Researcher: The target is a bacterial CN hydrolase domain-containing protein: MERYYFEPGDGFQVHAGFGGVVGMAICNDRRWPETYRSLGLQGCELALIGYNTPIHYAPDPGQDRLQGFHNRLVLQSGAYQNGMWVVGVAKAGEEEGCALLGESAIIGPSGEVHATCTTEGDELAVARVDLDLCADYKETLFDFERYRRPEVYGAITGQRGPLVPEGIRKARVGEPEASDDTGEERL

The starting design is a 67-residue minibinder: EDETFIYIVRNEDDAEPIEARIRLKSEDRMDIEFRSGDLFVGVRLEQVDDKVKVTIIRLLDRSLFSR

A model of the two together, with the target as the first chain:
């Protein structure tokens, strides 16, 4: 039996299993499109995503009503946009006085929900996962080899924060005579 | 009882770190334990014919999943 260890900074790895490719990610990684795409670019067909998210978000309480929506949105998008099954696995109930989001789900390559957990007690959610359905998307709409354009994606790996191109902010400063800056184009 | 443990250890960012422990029960079955301190959810992957039966198991009693 082989042993595999995943640690912070190890990236997103996939493994062979069940005649297909299985991947995993945990916690905040589930929010980032790069997580799902990194798995998808390795041919992932079944992704297991674990999370433990409180509903209340103290830094911006306006997010409380959107937590479930955003959680389902990122899981469904990750599945659809990478042509893979996504299993979202969540702690439910309450932790330290804060209600937890819960809502474990099994999501197909179409982005549709095949099964979901809705209670706080012992519960089973079951789906029969056909990994061959991934091809309906990986070989058509999301044929990465055919349709991705890595030569124009440099910002994704080349920078941590947003960089507004110089001049764009100057154009948005709102000075009426900023249009004189366009005059030097003649030189 | 030949088990392979695959540990995913996340650095603590928010509340508690989550880890996944993968147990290869057989060539046709994999059990994954998601823990935040205690076990909070298991996932069982089972080969059934040409498909994978995926079961999300939220457990208050660990003995049911360990079998």
């Amino acid at each position: 039996m082989e042993r595999y260890y995943f640690e912070p900074g190890d990236g997103f790895q996939v493994h062979a299993g069940f005649g297909g490719v299985v991947g995993m990610a945990i916690c905040n990684d589930r929010r980032w499109p790069e997580t799902y795409r990194s798995l998808g670019l390795q041919g992932c067909e079944l992704a297991l995503i674990g999370y433990n998210t409180p509903i209340h978000y103290a830094p911006d309480p306006g997010q409380d009503r959107l937590q479930g929506f955003h959680n389902r949105l990122v899981l469904q998008s990750g599945a659809y946009q990478n042509g893979m099954w996504v299993v979202g696995v969540a702690k439910a109930g309450e932790e330290e006085g804060c209600a937890l989001l819960g809502e474990s789900a099994i999501i197909g390559p179409s982005g549709e929900v095949h099964a979901t957990c809705t209670t706080e007690g012992d519960e089973l959610a079951v789906a029969r996962v056909d990994l061959d359905l991934c091809a309906d998307y990986k070989e058509t709409l999301f044929d990465f080899e055919r349709y991705r354009r890595p030569e124009v994606y440099g910002a994704i790996t080349g920078q941590r924060g947003p960089l507004v191109p110089e001049g764009i902010r100057k154009a948005r400063v709102g000075e009426p005579e900023a249009s004189d800056d366009t005059g030097e184009e003649r030189l | 009882e030949d088990e392979t443990f695959i540990y995913i250890v996340r650095n603590e960012d928010d509340a508690e770190p989550i880890e996944a422990r993968i147990r290869l029960k057989s060539e046709d079955r994999m059990d994954i334990e998601f823990r935040s301190g205690d076990l909070f959810v298991g996932v069982r992957l089972e080969q059934v014919d040409d498909k994978v039966k995926v079961t999300i198991i939220r457990l208050l009693d660990r003995s049911l999943f360990s079998r």

How does it sit?

Modeller: All structures and outcomes here come from computation, without experimental confirmation. The binder lays several strands against the target. Its fifth pairs backbone to backbone with target E123, A125, A127 and V129, while binder I32, F34, V43 and V54 cover a hydrophobic surface including target M24, L48, V87 and V89.

Researcher: What do the binder replacements I6A and R10H do? I6 grazes target Y4, Y5 and F6, and R10 grazes target P8.

Modeller: Predicted stability is essentially unchanged, so the starting design remains the incumbent. Both new side chains make only glancing contacts, which suggests little is gained or lost.

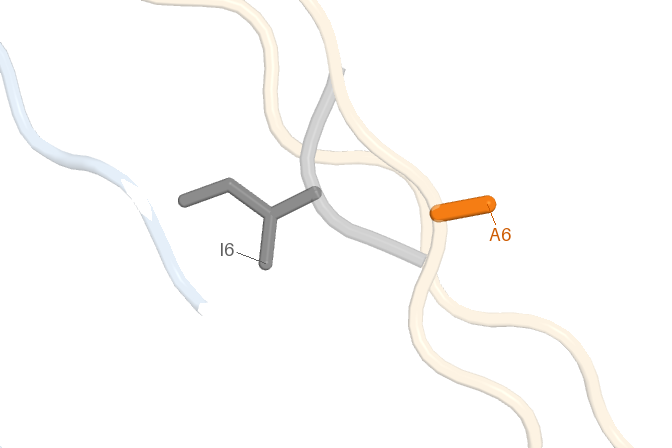
I6A, with the old binder laid onto the new pose and no target residue near enough to draw; close-ups show old side chains gray, new ones orange and target residues blue. Dashes in these pictures mark polar contacts in a single prediction; the discussion ignores those that don't recur across predictions.

Researcher: What about T4I, N11F and D28M? T4 rests on target R3, while N11 and D28 brush target P8 and F18, respectively.

Modeller: This variant is predicted to destabilize the complex and is dropped. Binder I4 meets target E2 and binder F11 reaches target N52, but binder F40 leaves target A90 and K91. That loss may outweigh the gains.

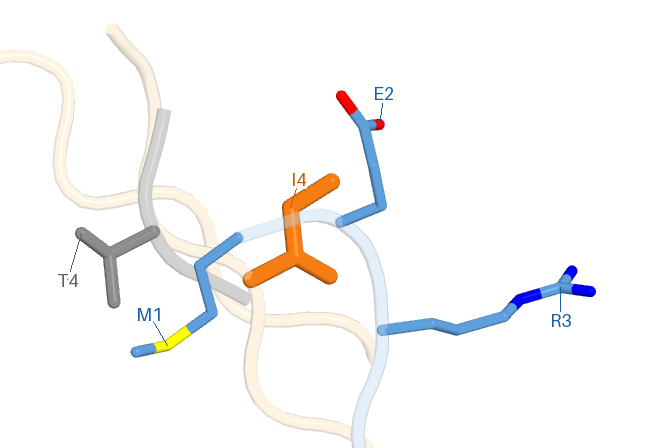
T4I beside target M1, E2 and R3.

Researcher: And F34D with K53H? F34 covers target M24, G50 and V89, and K53 lies against target V126.

Modeller: Strong destabilization is predicted, and the incumbent stays. The variant has no reliable placement, so its contacts cannot be read. Putting a carboxylate against a hydrophobic patch is a plausible cause, though K53H may contribute.

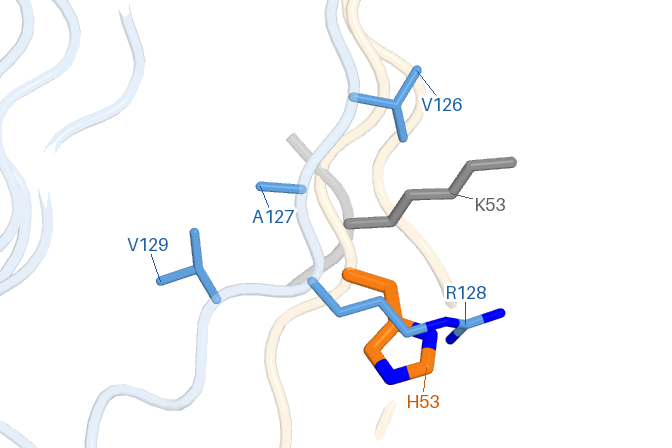
K53H laid onto the earlier design's pose, with target V126, A127, R128 and V129.

Researcher: How do V9A, D14F and L60N fare? V9 skims target F6 and P8, D14 has no lasting contact, and L60 packs against target D122 with a backbone hydrogen bond.

Modeller: Together they are predicted to stabilize the complex greatly, making this the incumbent. Binder F14 nestles among target N52, P54, E95, E96, C98 and L100. Binder A9 meets target I26, N60 only brushes target D122, and binder F5 and Y7 engage target H15. Burying the new ring probably helps, but no replacement is isolated.

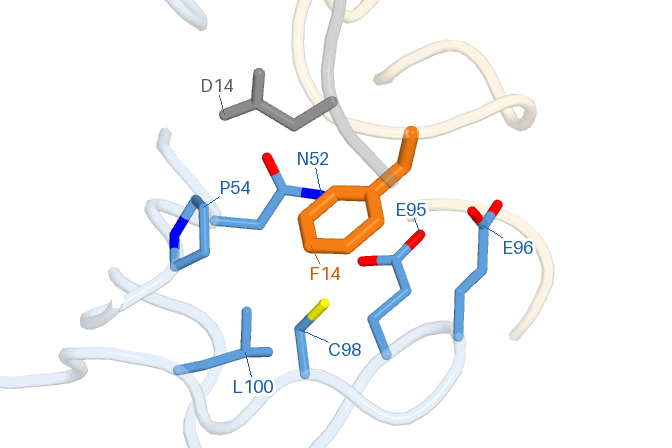
D14F among target N52, P54, E95, E96, C98 and L100, with the old binder laid onto the new pose.

Researcher: What follows from F14Q and V54I? F14 occupies that pocket, and V54 contacts target V87, I106 and V129.

Modeller: The pair is predicted to destabilize the complex, so neither is kept. Binder I54 adds target L46, but Q14 finds no stable partner, and neighbouring binder residues lose hydrogen bonds to target N28 and N52. The ring may anchor the whole loop.

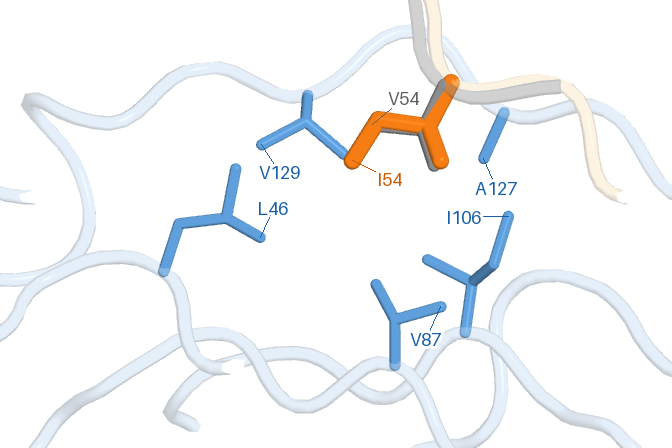
V54I with target L46, V87, I106, A127 and V129.

Researcher: Consider E3S, E12D and V43F. E3 sits near the like-charged target E2, E12 hydrogen-bonds to target N28, and V43 touches target V89.

Modeller: The complex is predicted to be much less stable, and the variant is discarded. Its position on the target is uncertain. Phenylalanine could crowd a site that fits valine, but no contacts are available to support that.

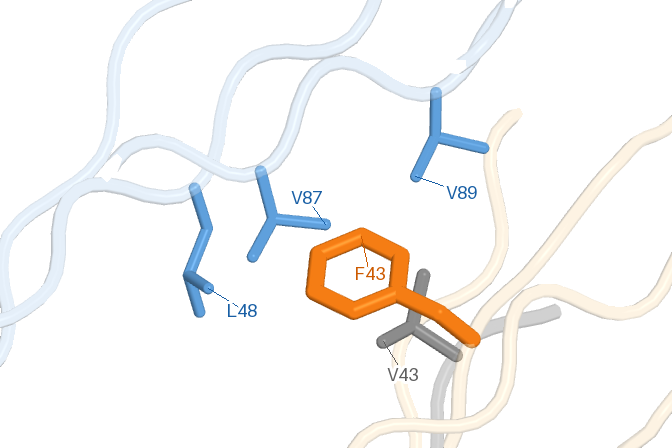
V43F with target L48, V87 and V89.

Researcher: What of F14Y, R23L and R58K? F14 fills its pocket, R23 grazes target M1, and R58 hydrogen-bonds to the backbone of target T119, G121 and D122.

Modeller: These are predicted to destabilize the complex, leaving the incumbent in place. Binder K58 forms a salt bridge with target E123 and L23 has no regular partner. Of the pocket residues, binder Y14 holds only target P54, so the added hydroxyl may fit poorly.

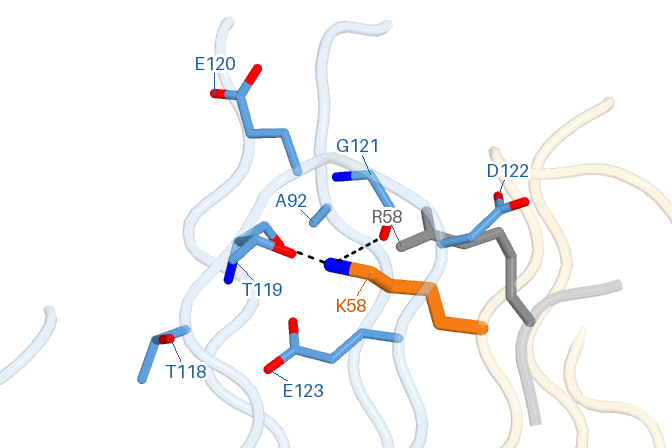
R58K with target A92 and T118 through E123.

Researcher: And I8R with I18F? I8 pairs through its backbone with target F6, and I18 contacts target I26, C27, Y51 and N52.

Modeller: This combination is predicted to stabilize the complex and becomes the incumbent. Binder R8 preserves the backbone bond, while binder F18 keeps those neighbours and adds target G50. A larger ring plausibly fills the space beside glycine, although R8 could share the credit.

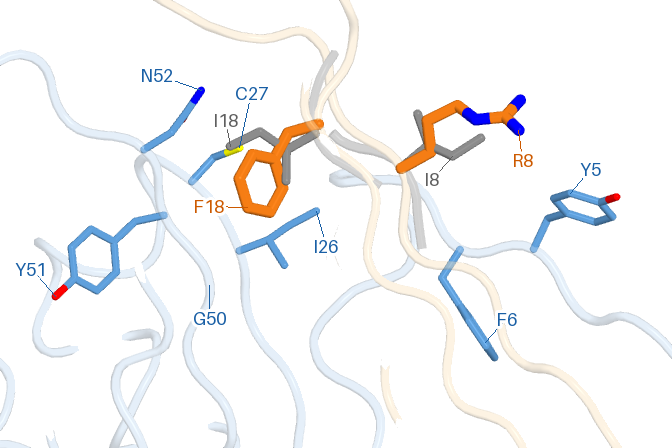
I18F and I8R with target Y5, F6, I26, C27, G50, Y51 and N52.

Researcher: What happens with I6W and S36W? I6 touches target Y5 and pairs with the backbone of target Y4 and F6. S36 hydrogen-bonds to target N52, E95 and K91.

Modeller: A large destabilization is predicted, so both are rejected. Binder W6 retains the pairing, and W36 presses against target Y51, N52, K91 and E95 without serine's hydrogen bonds. Binder F5, Y7 and A9 also lose contacts. The bulky rings seem to disturb a close fit.

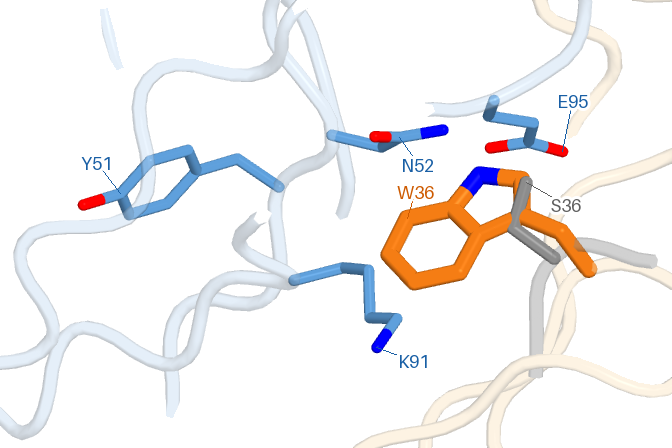
S36W with target Y51, N52, K91 and E95.

Researcher: How about F18D, E27I and V52I? Binder F18 spans target I26, C27 and G50 through N52. E27 brushes the target's own F18, which V52 contacts along with target L131.

Modeller: They are predicted to destabilize the complex sharply and are not retained. Binder I52 adds packing with target V129 and I27 has no lasting contact. Binder D18 merely skims target I26, and binder F14 loses target N52 and P54. A short, charged side chain probably cannot replace the ring's broad surface.

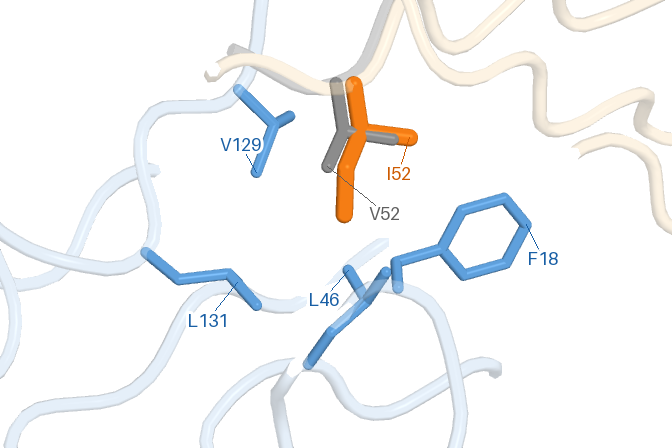
V52I with target F18, L46, V129 and L131.

Researcher: Take E3V, F5V and D38S. E3 lies by target E2 and Y4, F5 contacts target Y4, F6 and H15, and D38 forms a salt bridge with target K91.

Modeller: Predicted stability falls steeply, and the incumbent stands. Both valines make only marginal contact, and the salt bridge disappears. Lost aromatic packing and charge pairing probably outweigh any relief of repulsion from target E2.

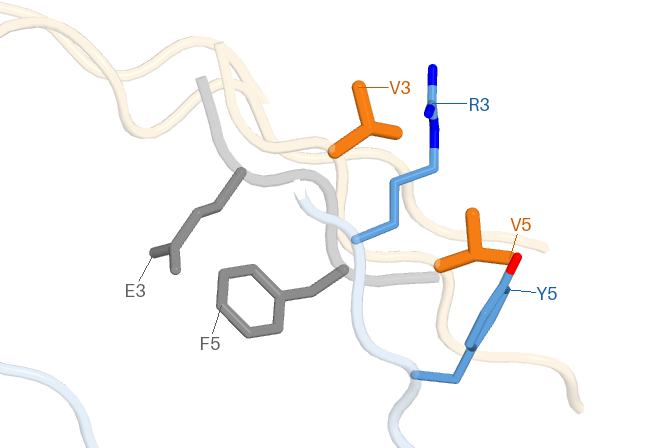
F5V and E3V with target R3 and Y5, the old binder laid onto the new pose.

Researcher: What do F5P and R58K give? F5 has those same neighbours, while R58 contacts target D122 and L124 and bonds to the backbone of target G121 and D122.

Modeller: The variant is predicted to destabilize the complex and is set aside. Binder K58 pairs with target E123, but P5 has no persistent contact, and binder T4 loses its backbone bonds. Proline lacks an amide hydrogen and restricts the backbone, so it may disrupt this strand.

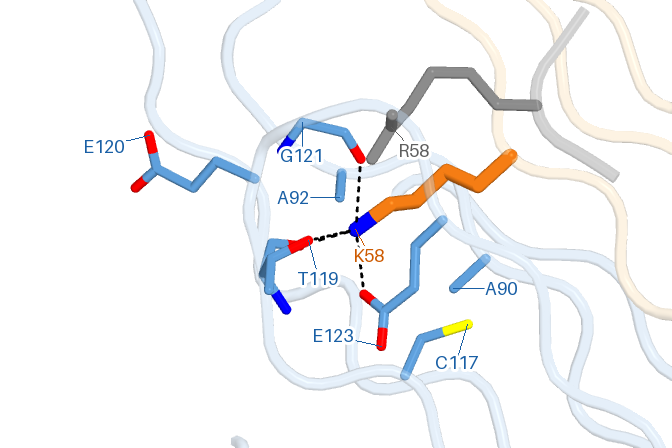
R58K with target A90, A92, C117, T119, E120, G121 and E123.

Researcher: And I32V, V43A and V48T? I32 touches target L48, V43 touches target L48 and V89, and V48 skims target R128.

Modeller: Destabilization is predicted, so the incumbent is unchanged. Binder V32 and A43 barely reach the target, and T48 makes no steady contact. The smaller side chains likely leave the hydrophobic centre underfilled.

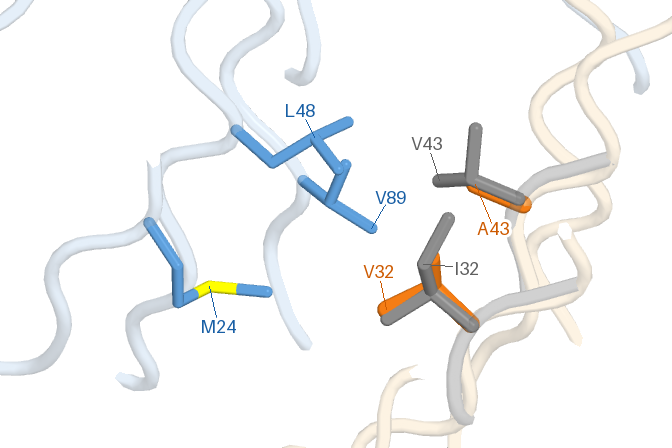
I32V and V43A with target M24, L48 and V89.

Researcher: What about E12M with R58K? E12 rests on target N28, and R58 lies along target G121, D122 and L124.

Modeller: These are predicted to destabilize the complex and are not carried forward. Binder M12 still meets target N28, and K58 bridges to target E123. Binder D38 loses its salt bridge, but the contacts offer no clear explanation.

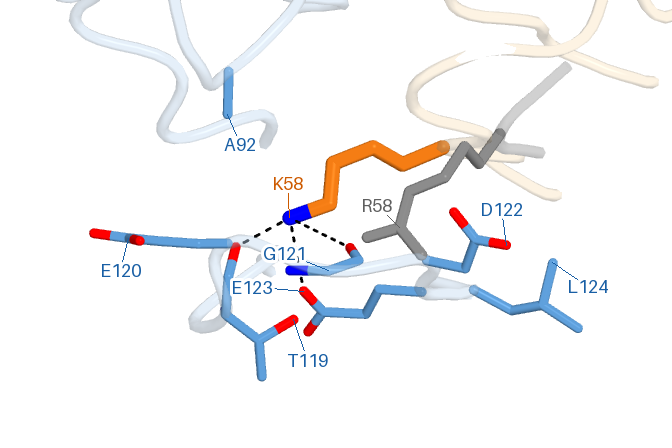
R58K with target A92 and T119 through L124.

Researcher: How do E3R, T4Y and F14D compare? E3 neighbours target E2 and Y4, T4 pairs with their backbone, and F14 sits in the pocket by target P54.

Modeller: The prediction is marked destabilization, and the variant is dropped. Binder R3 only grazes target E2, while binder Y4 keeps the pairing and adds target M1 and R3. Binder D14 has no stable contact. Vacating the pocket and bringing negative charge near target E95 and E96 probably both hurt.

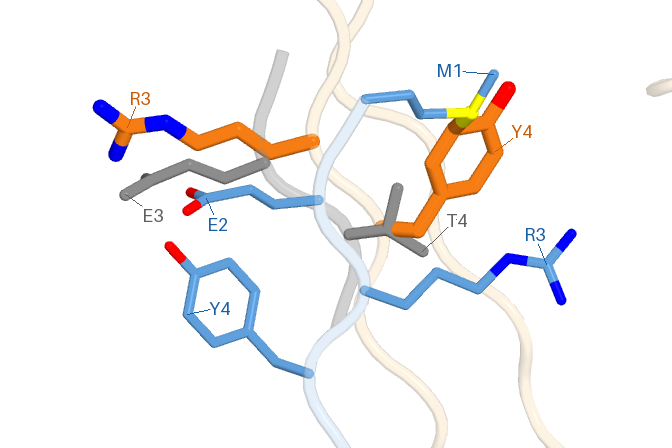
T4Y and E3R with target M1, E2, R3 and Y4.

Researcher: And F40I with R58K? F40 lies against target A90 and K91, and R58 against target D122 and L124.

Modeller: This is predicted to destabilize the complex, so the incumbent holds. Binder K58 again pairs with target E123, but I40 hardly reaches target K91, and binder S36 and D38 lose bonds to that lysine. The ring may help position these neighbours.

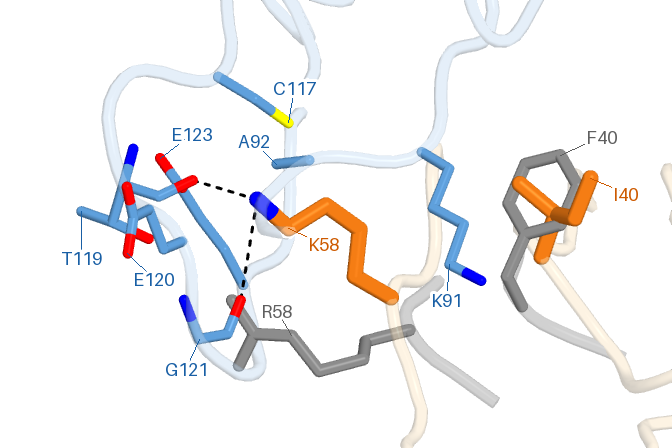
R58K and F40I with target K91, A92, C117, T119, E120, G121 and E123.

Researcher: Which design comes out best?

Modeller: The one carrying I8R, V9A, D14F, I18F and L60N. It is predicted to form a far more stable complex than the start, with a confidently modelled interface: EDETFIYRARNEDFAEPFEARIRLKSEDRMDIEFRSGDLFVGVRLEQVDDKVKVTIIRLNDRSLFSR

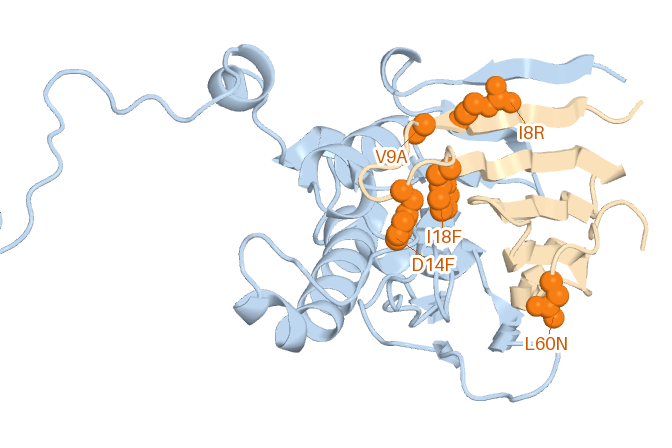
The final complex, target pale blue and binder pale orange, with side chains that differ from the start as orange spheres.

Researcher: What does this target want from a binder?

Modeller: The predictions favor backbone pairing on both sides, binder strand one with target E2 to F6 and strand five with target D122 to V129. Between them, they favor hydrophobic side chains at binder 32, 34, 43 and 54, covering target M24, L48, V87 and V89. Phenylalanine appears to suit binder 14 by target P54, 18 by target G50, 5 by target H15 and 40 by target K91. Around that lysine, binder S36 and D38 supply hydrogen bonds and a salt bridge.

Because replacements always come in groups, individual preferences remain inferences. Arginine is the safer choice at binder 58, though lysine never appears alone. The predictions argue against aspartate at binder 14, 18 or 34, glutamine or tyrosine at 14, valine or proline at 5, tryptophan at 6 and 36 together, and either shrinking or greatly enlarging V43.